# Substitutions in a nanobody designed against a DUF6894 family protein

The target was a DUF6894 family protein from *Pseudoroseomonas vastitatis*.

Target sequence: MPRFFFDFKDAKLEVRDGEGVDFSSHEEARKEGLATLAGLVRDRMCASHYDPFAMDIRDESGQVFFTATLTLDMRWTDQLSG

Starting nanobody, numbered sequentially: QVQLQESGGGLVQAGGSLRLSCAASGSITHLAIMGWYRQAPGKQREFVAISYITYVNPAGSVKGRFTISRDNAKNTVYLQMNSLEPEDTAVYYCNVEVYGREYWGQGTQVTVSA

Modelled complex:
């Protein structure tokens, strides 16, 4: 099975996946990456972390073939001038 | 199928320390998001901390007092709890997210006396 590597990055930290996980295809790796991203979004929100962050998936050639970036734009509308 | 076993809970005096462990059995990878939640009597379950590879994310209410760590060779996540306060009294639950699925432990009781 091909091996894929799942990197995570935010404003303060970059986490590189040195071990990797085998999947049958790039599409299956992408599905797992999205499921992981969804969990991280929820858990970061539970910690009141709303900073932008990104996840990249690399294949064995070192090529990033999938990236997803989360950005939240939040503001109070009635209590702030804007 | 993933099964989780928490341990390390108990009774401790305020200012004391405890270390919780959660061992995952079954097929998981280092991509699993592993973490801790807690539920005090009469309250909703609340987030405590997660770990993903080397990324850690503690809740603001416990930042500086609690440290999450992980041993991927043992599929085990730890919560080191220092400077414990009576408000930390709760059932602590291990949580694992992997392969688009979420798994919960049975919980371990932590009681902090004044």
């Amino acid at each position: 099975m091909p091996r894929f590597f799942f990197d995570f990055k935010d404003a303060k930290l970059e986490v590189r996946d040195g071990e990797g996980v085998d999947f049958s295809s790039h599409e299956e790796a992408r599905k797992e990456g999205l499921a992981t991203l969804a969990g991280l979004v929820r858990d970061r929100m539970c910690a009141s972390h709303y900073d932008p962050f990104a996840m990249d998936i690399r294949d064995e050639s070192g090529q990033v073939f999938f990236t997803a970036t989360l950005t939240l734009d939040m503001r109070w509308t009635d209590q702030l001038s804007g | 199928q993933v099964q989780l076993q928490e341990s390390g809970g108990g009774l401790v005096q305020a200012g004391g320390s405890l270390r919780l462990s959660c061992a995952a059995s079954g097929s998981i990878t280092h991509l699993a998001i592993m973490g801790w939640y807690r539920q005090a009597p009469g309250k909703q379950r609340e987030f405590v901390a997660i770990s993903y590879i080397t990324y850690v994310n503690p809740a603001g209410s416990v930042k500086g007092r609690f440290t999450i760590s992980r041993d991927n060779a043992k599929n085990t996540v730890y919560l080191q709890m220092n400077s414990l306060e009576p408000e930390d009294t709760a059932v602590y639950y291990c949580n694992v997210e992997v392969y688009g699925r979420e798994y919960w432990g049975q919980g371990t009781q932590v009681t902090v006396s004044a």

All structures and binding outcomes were computational predictions, and none was measured experimentally.

## CDR1 and CDR2 contacts

Once Ile33Leu was introduced into CDR1, the predicted interaction with the target persisted essentially unaltered. Leucine covered the same helical surface as isoleucine, at target Thr36, Gly39 and Leu40, so this patch apparently accepted either isomer. The starting design remained the incumbent, the best design so far.

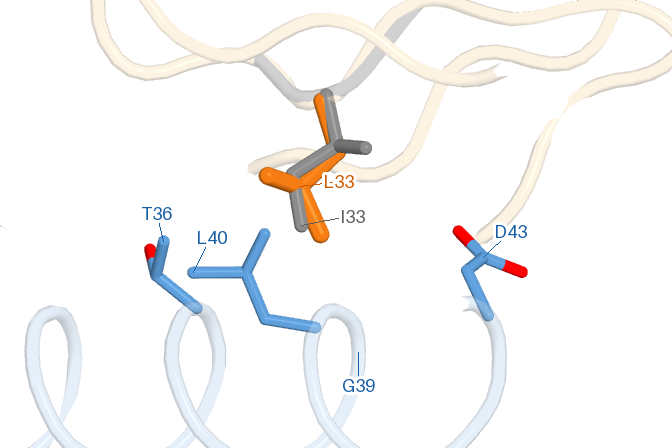
Ile33Leu beside target Thr36, Gly39 and Leu40, with the old side chain gray, the new one orange and target residues blue. Here and below, any dashes link polar atoms that lie close in one sampled model; the text goes by what most predictions agree on, which may be fewer bonds.

The mutant combining His30Tyr in CDR1 and Tyr99Leu in CDR3 came out behind the incumbent in the predictions. His30 had hydrogen-bonded to target Asp17 and lain against Glu19 and Gly20, while Tyr99 had met target Glu32 through packing and a backbone hydrogen bond. The mutant could not be placed reliably, leaving the cause unresolved.

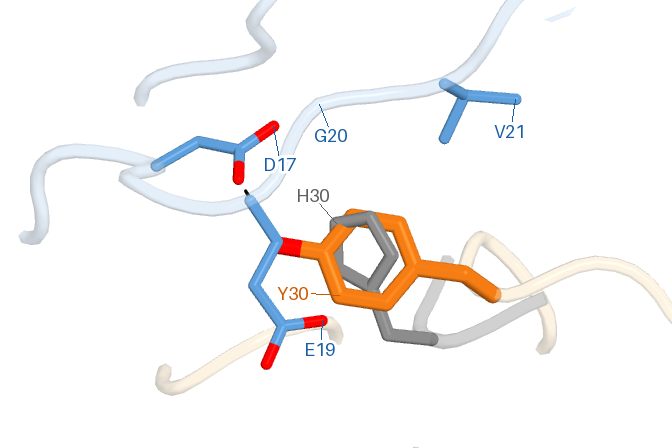
His30Tyr beside target Asp17, Glu19, Gly20 and Val21.

With Ile33Leu and the CDR2 substitution Ile53Val in the sequence, predicted affinity was lower. Ile53 had rested on target Val15 and Asp17, but the mutant's binding mode was uncertain. Since Ile33Leu alone had been neutral, the shorter valine was the likelier cause.

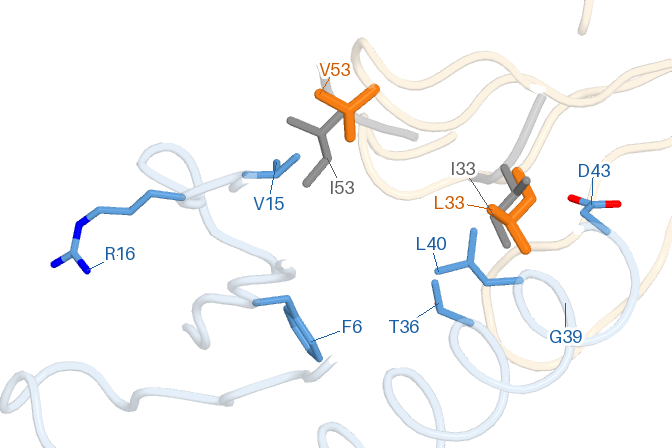
Ile33Leu and Ile53Val with target Val15, Arg16, Thr36, Gly39 and Leu40.

When Tyr52Thr was applied to CDR2, predicted binding stayed about flat, and the substitution was not retained. Tyrosine had reached target Phe8, Thr36, Leu40 and Met55, whereas threonine kept only Leu40. Binder Ile53 and Thr54 gained contact with target Phe8, perhaps compensating for the missing ring.

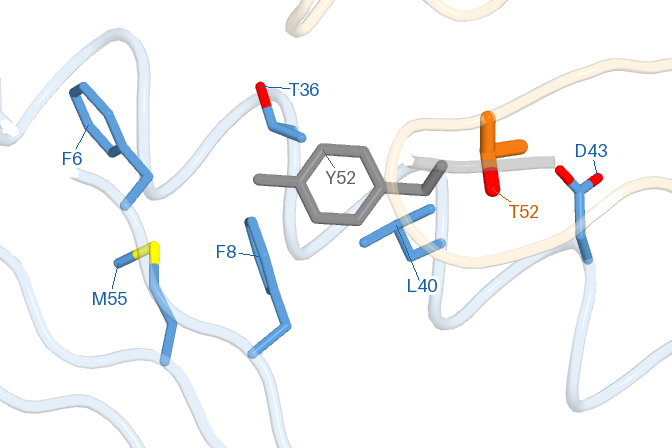
Tyr52Thr among target Phe8, Thr36, Leu40 and Met55.

His30Tyr together with Ala59Trp in CDR2 was predicted to be unfavorable for binding. Ala59 had only grazed target Ala47, and no dependable complex emerged to show where tryptophan would sit. Both mutants carrying His30Tyr had lost ground, suggesting that histidine better suited the acidic target loop, although neither isolated that substitution.

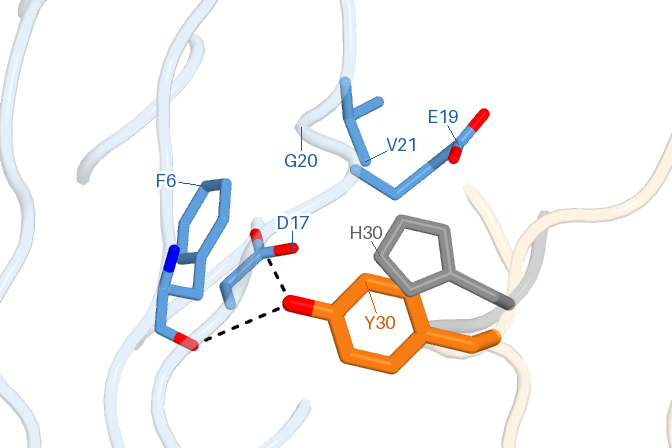
His30Tyr near target Phe6, Asp17, Glu19, Gly20 and Val21.

## CDR3 at the charged part of the helix

Once Glu97Gln was introduced, the predicted interaction strengthened greatly, and this mutant became the incumbent. Glu97 had formed a salt bridge with target Arg42 but also lay near the negatively charged Asp43. Neutral glutamine only brushed target Gly39 and Arg42, while framework residues Tyr37 and Phe47 gained packing against target Asp43. Removing an acid from beside another acid probably outweighed the lost salt bridge.

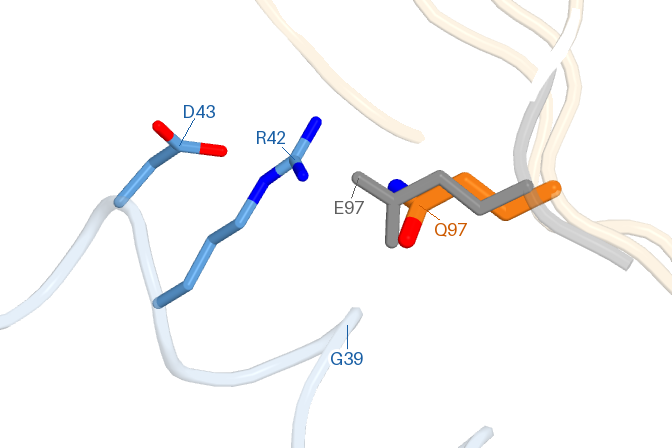
Glu97Gln beside target Gly39, Arg42 and Asp43.

## CDR2 across the strands and helix

The Tyr52Asp mutant was computed to fall behind the incumbent. Tyr52 had packed against target Phe8, Thr36 and Leu40 and, in this background, hydrogen-bonded to the backbone of target Phe6. Aspartate retained only Leu40 and brought negative charge near target Asp43, and the binder shifted. Because similarly small threonine had been tolerated earlier, charge was the more plausible problem.

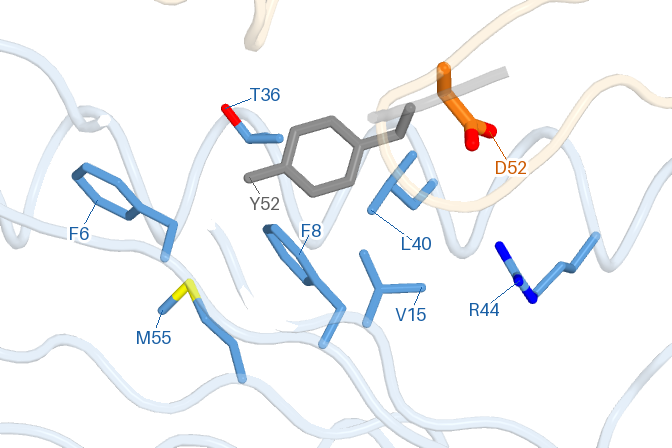
Tyr52Asp among target Phe6, Phe8, Thr36 and Leu40.

With Ile53Phe in the sequence, modelled affinity was lower. Phenylalanine still touched target Val15 and Asp17, but binder Tyr52 lost its hydrogen bond to target Phe6, and binder Tyr55 lost contact with target Val15. The ring may have fitted less well than isoleucine and disturbed its neighbors.

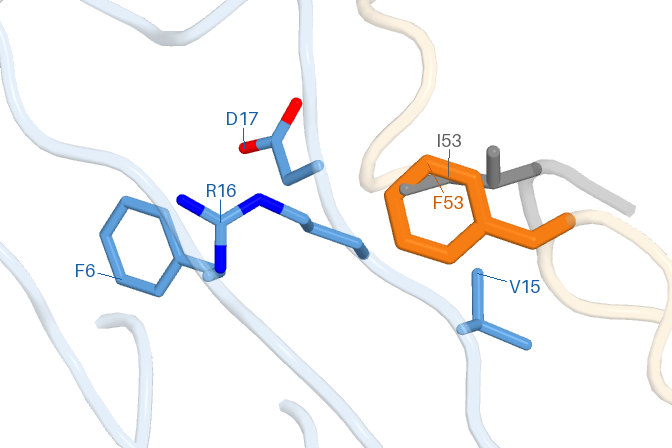
Ile53Phe beside target Val15, Arg16 and Asp17.

When Leu31Phe in CDR1 and Tyr55Ile in CDR2 were applied together, predicted binding went down sharply. Leu31 had contacted target Phe6 and Val21. Tyr55 had spanned target Phe8, Leu13, Val15 and Leu40 and hydrogen-bonded to Arg44, which an isoleucine side chain cannot do. Without a trustworthy model of the complex, the loss could not be assigned to either substitution.

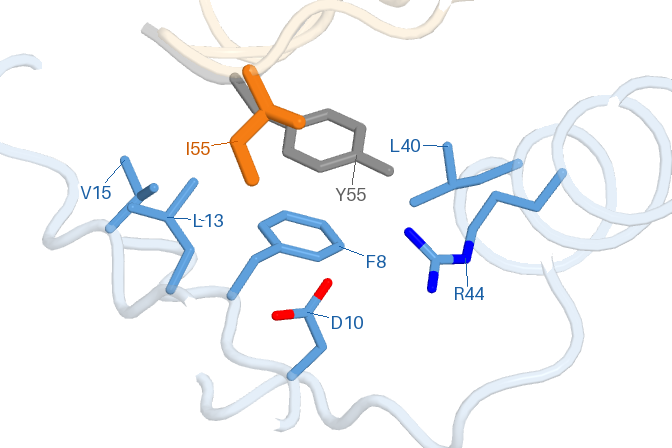
Tyr55Ile among target Phe8, Leu13, Val15, Leu40 and Arg44.

Tyr52Leu was unfavorable for predicted binding. Leucine preserved the packing on target Phe8, Thr36 and Leu40 but lacked the hydrogen bond to Phe6, and binder Leu31 moved off target Val21. Threonine had also given up packing without penalty, so these contacts did not fully explain the loss.

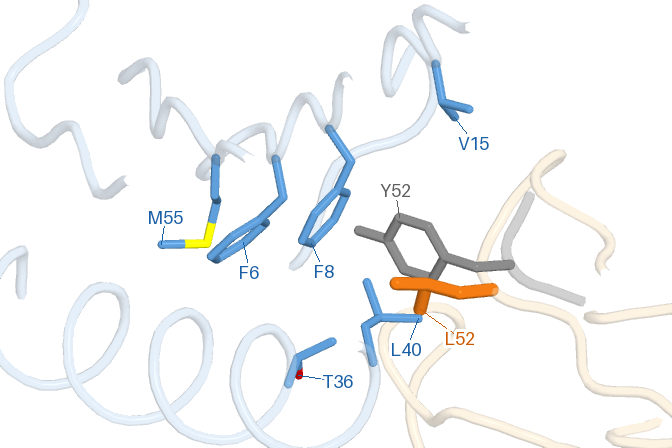
Tyr52Leu among target Phe6, Phe8, Thr36 and Leu40.

Once Thr54Asp was introduced into CDR2, the modelled interaction strengthened, and the substitution joined Glu97Gln in the incumbent. Both threonine and aspartate lay at the margin of the interface, scarcely reaching target Val15. The contacts offered no explanation, though an effect on loop conformation was conceivable.

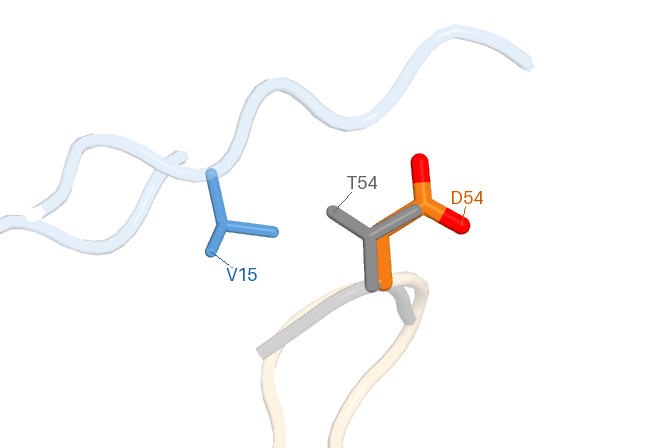
Thr54Asp near target Val15.

The Ile53Lys mutant came out behind the incumbent in the calculations. Lysine kept target Val15 and added a hydrogen bond to the backbone of Arg16, but left Asp17 despite their opposite charges. Binder Tyr52 and Tyr55 lost the same contacts as with Ile53Phe, again suggesting that isoleucine's shape helped seat the loop.

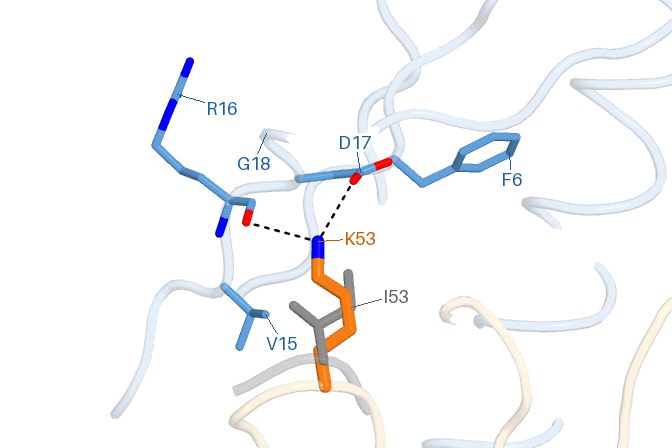
Ile53Lys beside target Val15, Arg16 and Asp17.

With Ile53Met and Tyr99Arg in the sequence, computed affinity was lower. Methionine retained target Val15 and Asp17. Arginine lost the tyrosine's packing on target Phe23 and its backbone hydrogen bond to Glu32, making little contact with that acid. Either substitution could have contributed.

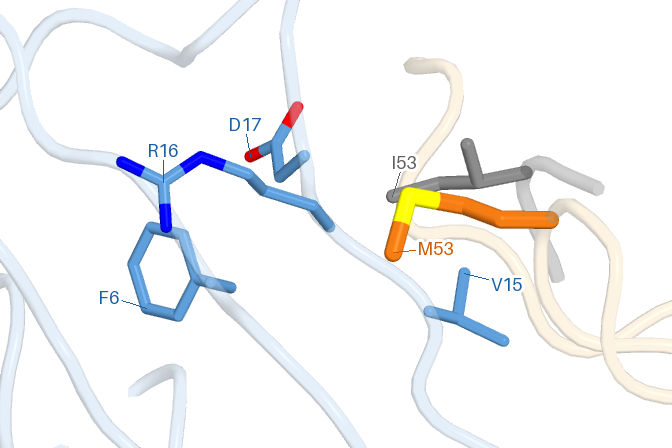
Ile53Met beside target Phe6, Val15, Arg16 and Asp17.

## The CDR1 edge and the CDR2 face

When Thr29Asn was applied to CDR1, predicted binding stayed roughly flat, and the incumbent was kept. Asparagine leaned on target Val21 as threonine had, suggesting that either small polar residue could serve there.

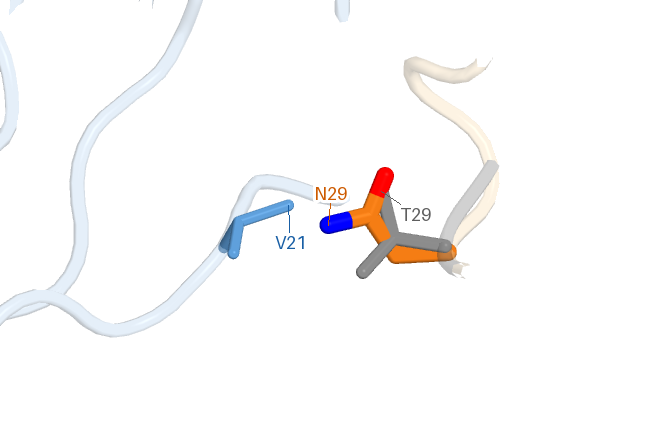
Thr29Asn beside target Val21.

The pair Tyr52Phe and Tyr99Arg was predicted to be unfavorable. Phenylalanine kept the packing on target Phe8, Val15, Thr36 and Leu40 but had no hydroxyl for the Phe6 backbone. Arginine held on to target Glu32 this time, yet again missed Phe23. That recurring loss hinted at a role for the Tyr99 ring, although Tyr99Arg was not examined alone.

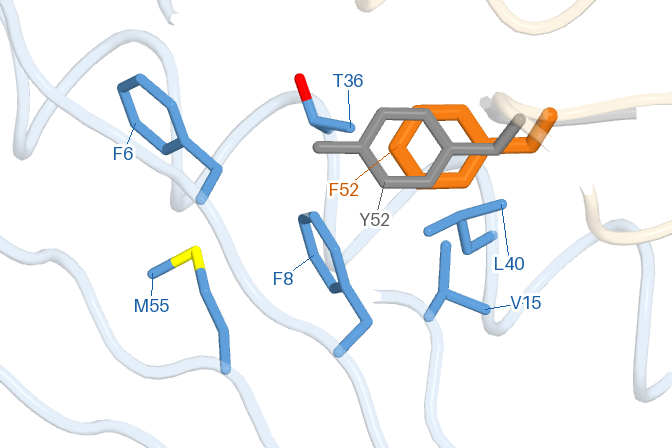
Tyr52Phe among target Phe6, Phe8, Val15, Thr36 and Leu40.

Once Thr29Ser and Tyr55Leu were introduced, the predicted interaction weakened. Serine, lacking threonine's methyl group, nearly lost target Val21. Leucine still covered target Phe8, Leu13 and Val15, but surrendered Leu40 and the hydrogen bond to Arg44. Binder Asn57 gained a bond to that arginine, apparently without offsetting the combined losses.

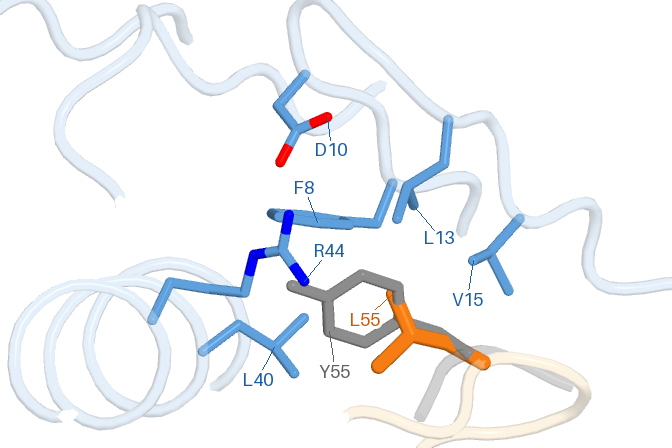
Tyr55Leu among target Phe8, Leu13, Val15, Leu40 and Arg44.

Tested alone, Ile53Met was predicted to trail the incumbent. Methionine contacted target Val15 and Asp17 as isoleucine had, but binder Tyr52 again lost its bond to target Phe6. A flexible, unbranched chain may have supported the loop less well. This substitution could therefore have accounted for the earlier loss alongside Tyr99Arg.

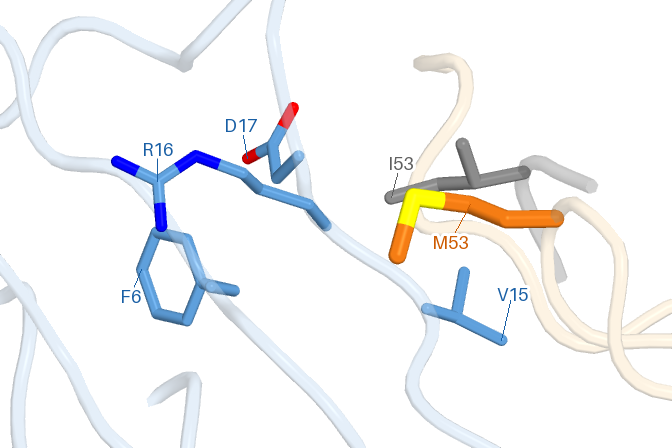
Ile53Met near target Phe6, Val15, Arg16 and Asp17.

With Tyr52Phe and the CDR2 substitution Asn57Glu in the sequence, predicted affinity was higher, and both entered the incumbent. Phenylalanine again preserved the ring's packing while forgoing the bond to target Phe6. Asn57 had only skimmed target Arg44, whereas the longer glutamate lay against target Ala47 and hydrogen-bonded to His49. These contacts plausibly helped, but neither substitution was tested singly.

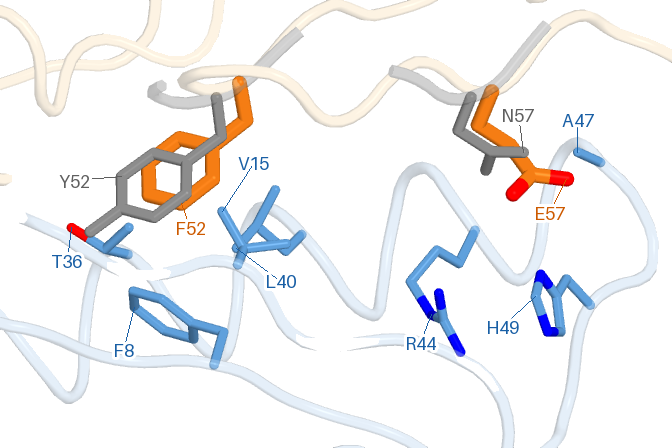
Tyr52Phe and Asn57Glu with target Phe8, Val15, Thr36, Leu40, Arg44, Ala47 and His49.

When Tyr55Pro was applied, computed binding went down steeply. Tyrosine had packed on target Leu13, Val15 and Arg44 and hydrogen-bonded to the arginine, while proline made no consistent contact. Binder Phe52 also lost target Val15, and binder Ile53 lost target Asp17. Proline probably both removed an anchor and distorted CDR2.

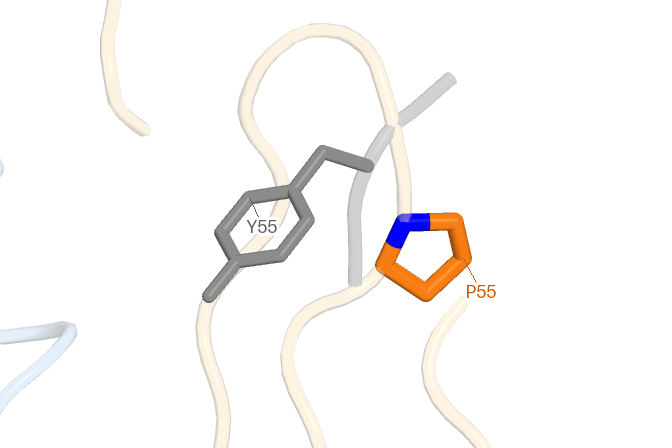
Tyr55Pro with the old binder laid onto the new pose, where no target residue was close enough to draw.

## The interface as a whole

The best design carried Tyr52Phe, Thr54Asp, Asn57Glu and Glu97Gln. It had a confidently modelled interface and was predicted to bind far better than the starting nanobody.

Final sequence: QVQLQESGGGLVQAGGSLRLSCAASGSITHLAIMGWYRQAPGKQREFVAISFIDYVEPAGSVKGRFTISRDNAKNTVYLQMNSLEPEDTAVYYCNVQVYGREYWGQGTQVTVSA

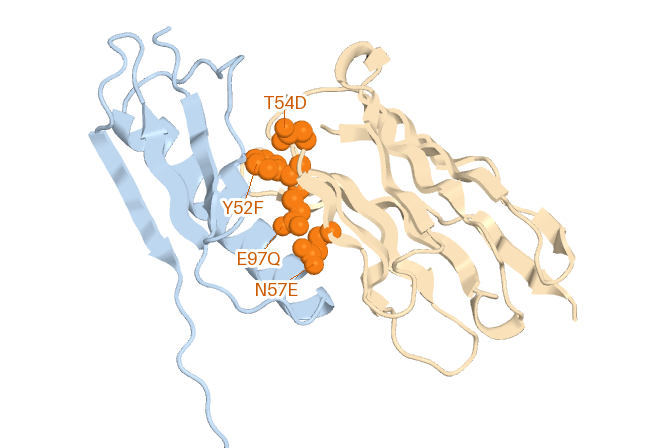
The final complex, with the target pale blue, the binder pale orange and side chains differing from the start as orange spheres.

The predictions favored neutral polar partners for target Asp43. Binder Gln97 and Tyr37 both hydrogen-bonded to it in the final model, while Glu102 supplied a salt bridge to target Arg42. Acids were disfavored at binder positions 52 and 97, near Asp43, but were accommodated at 54 and 57, where glutamate reached target His49.

On the hydrophobic surface, the predictions favored isoleucine at binder position 53 against target Val15, and tyrosine at 55 to combine packing with a bond to target Arg44. Position 52 held an aromatic ring over target Phe8 and Leu40, although threonine had been tolerated in the starting background. Position 33 accepted isoleucine or leucine, and position 29 threonine or asparagine. Binder His30, Leu31 and Tyr99 appeared worth preserving, on the weaker evidence of paired substitutions. The changes most clearly disfavored were proline at 55, aspartate or leucine at 52, and phenylalanine, lysine or methionine at 53.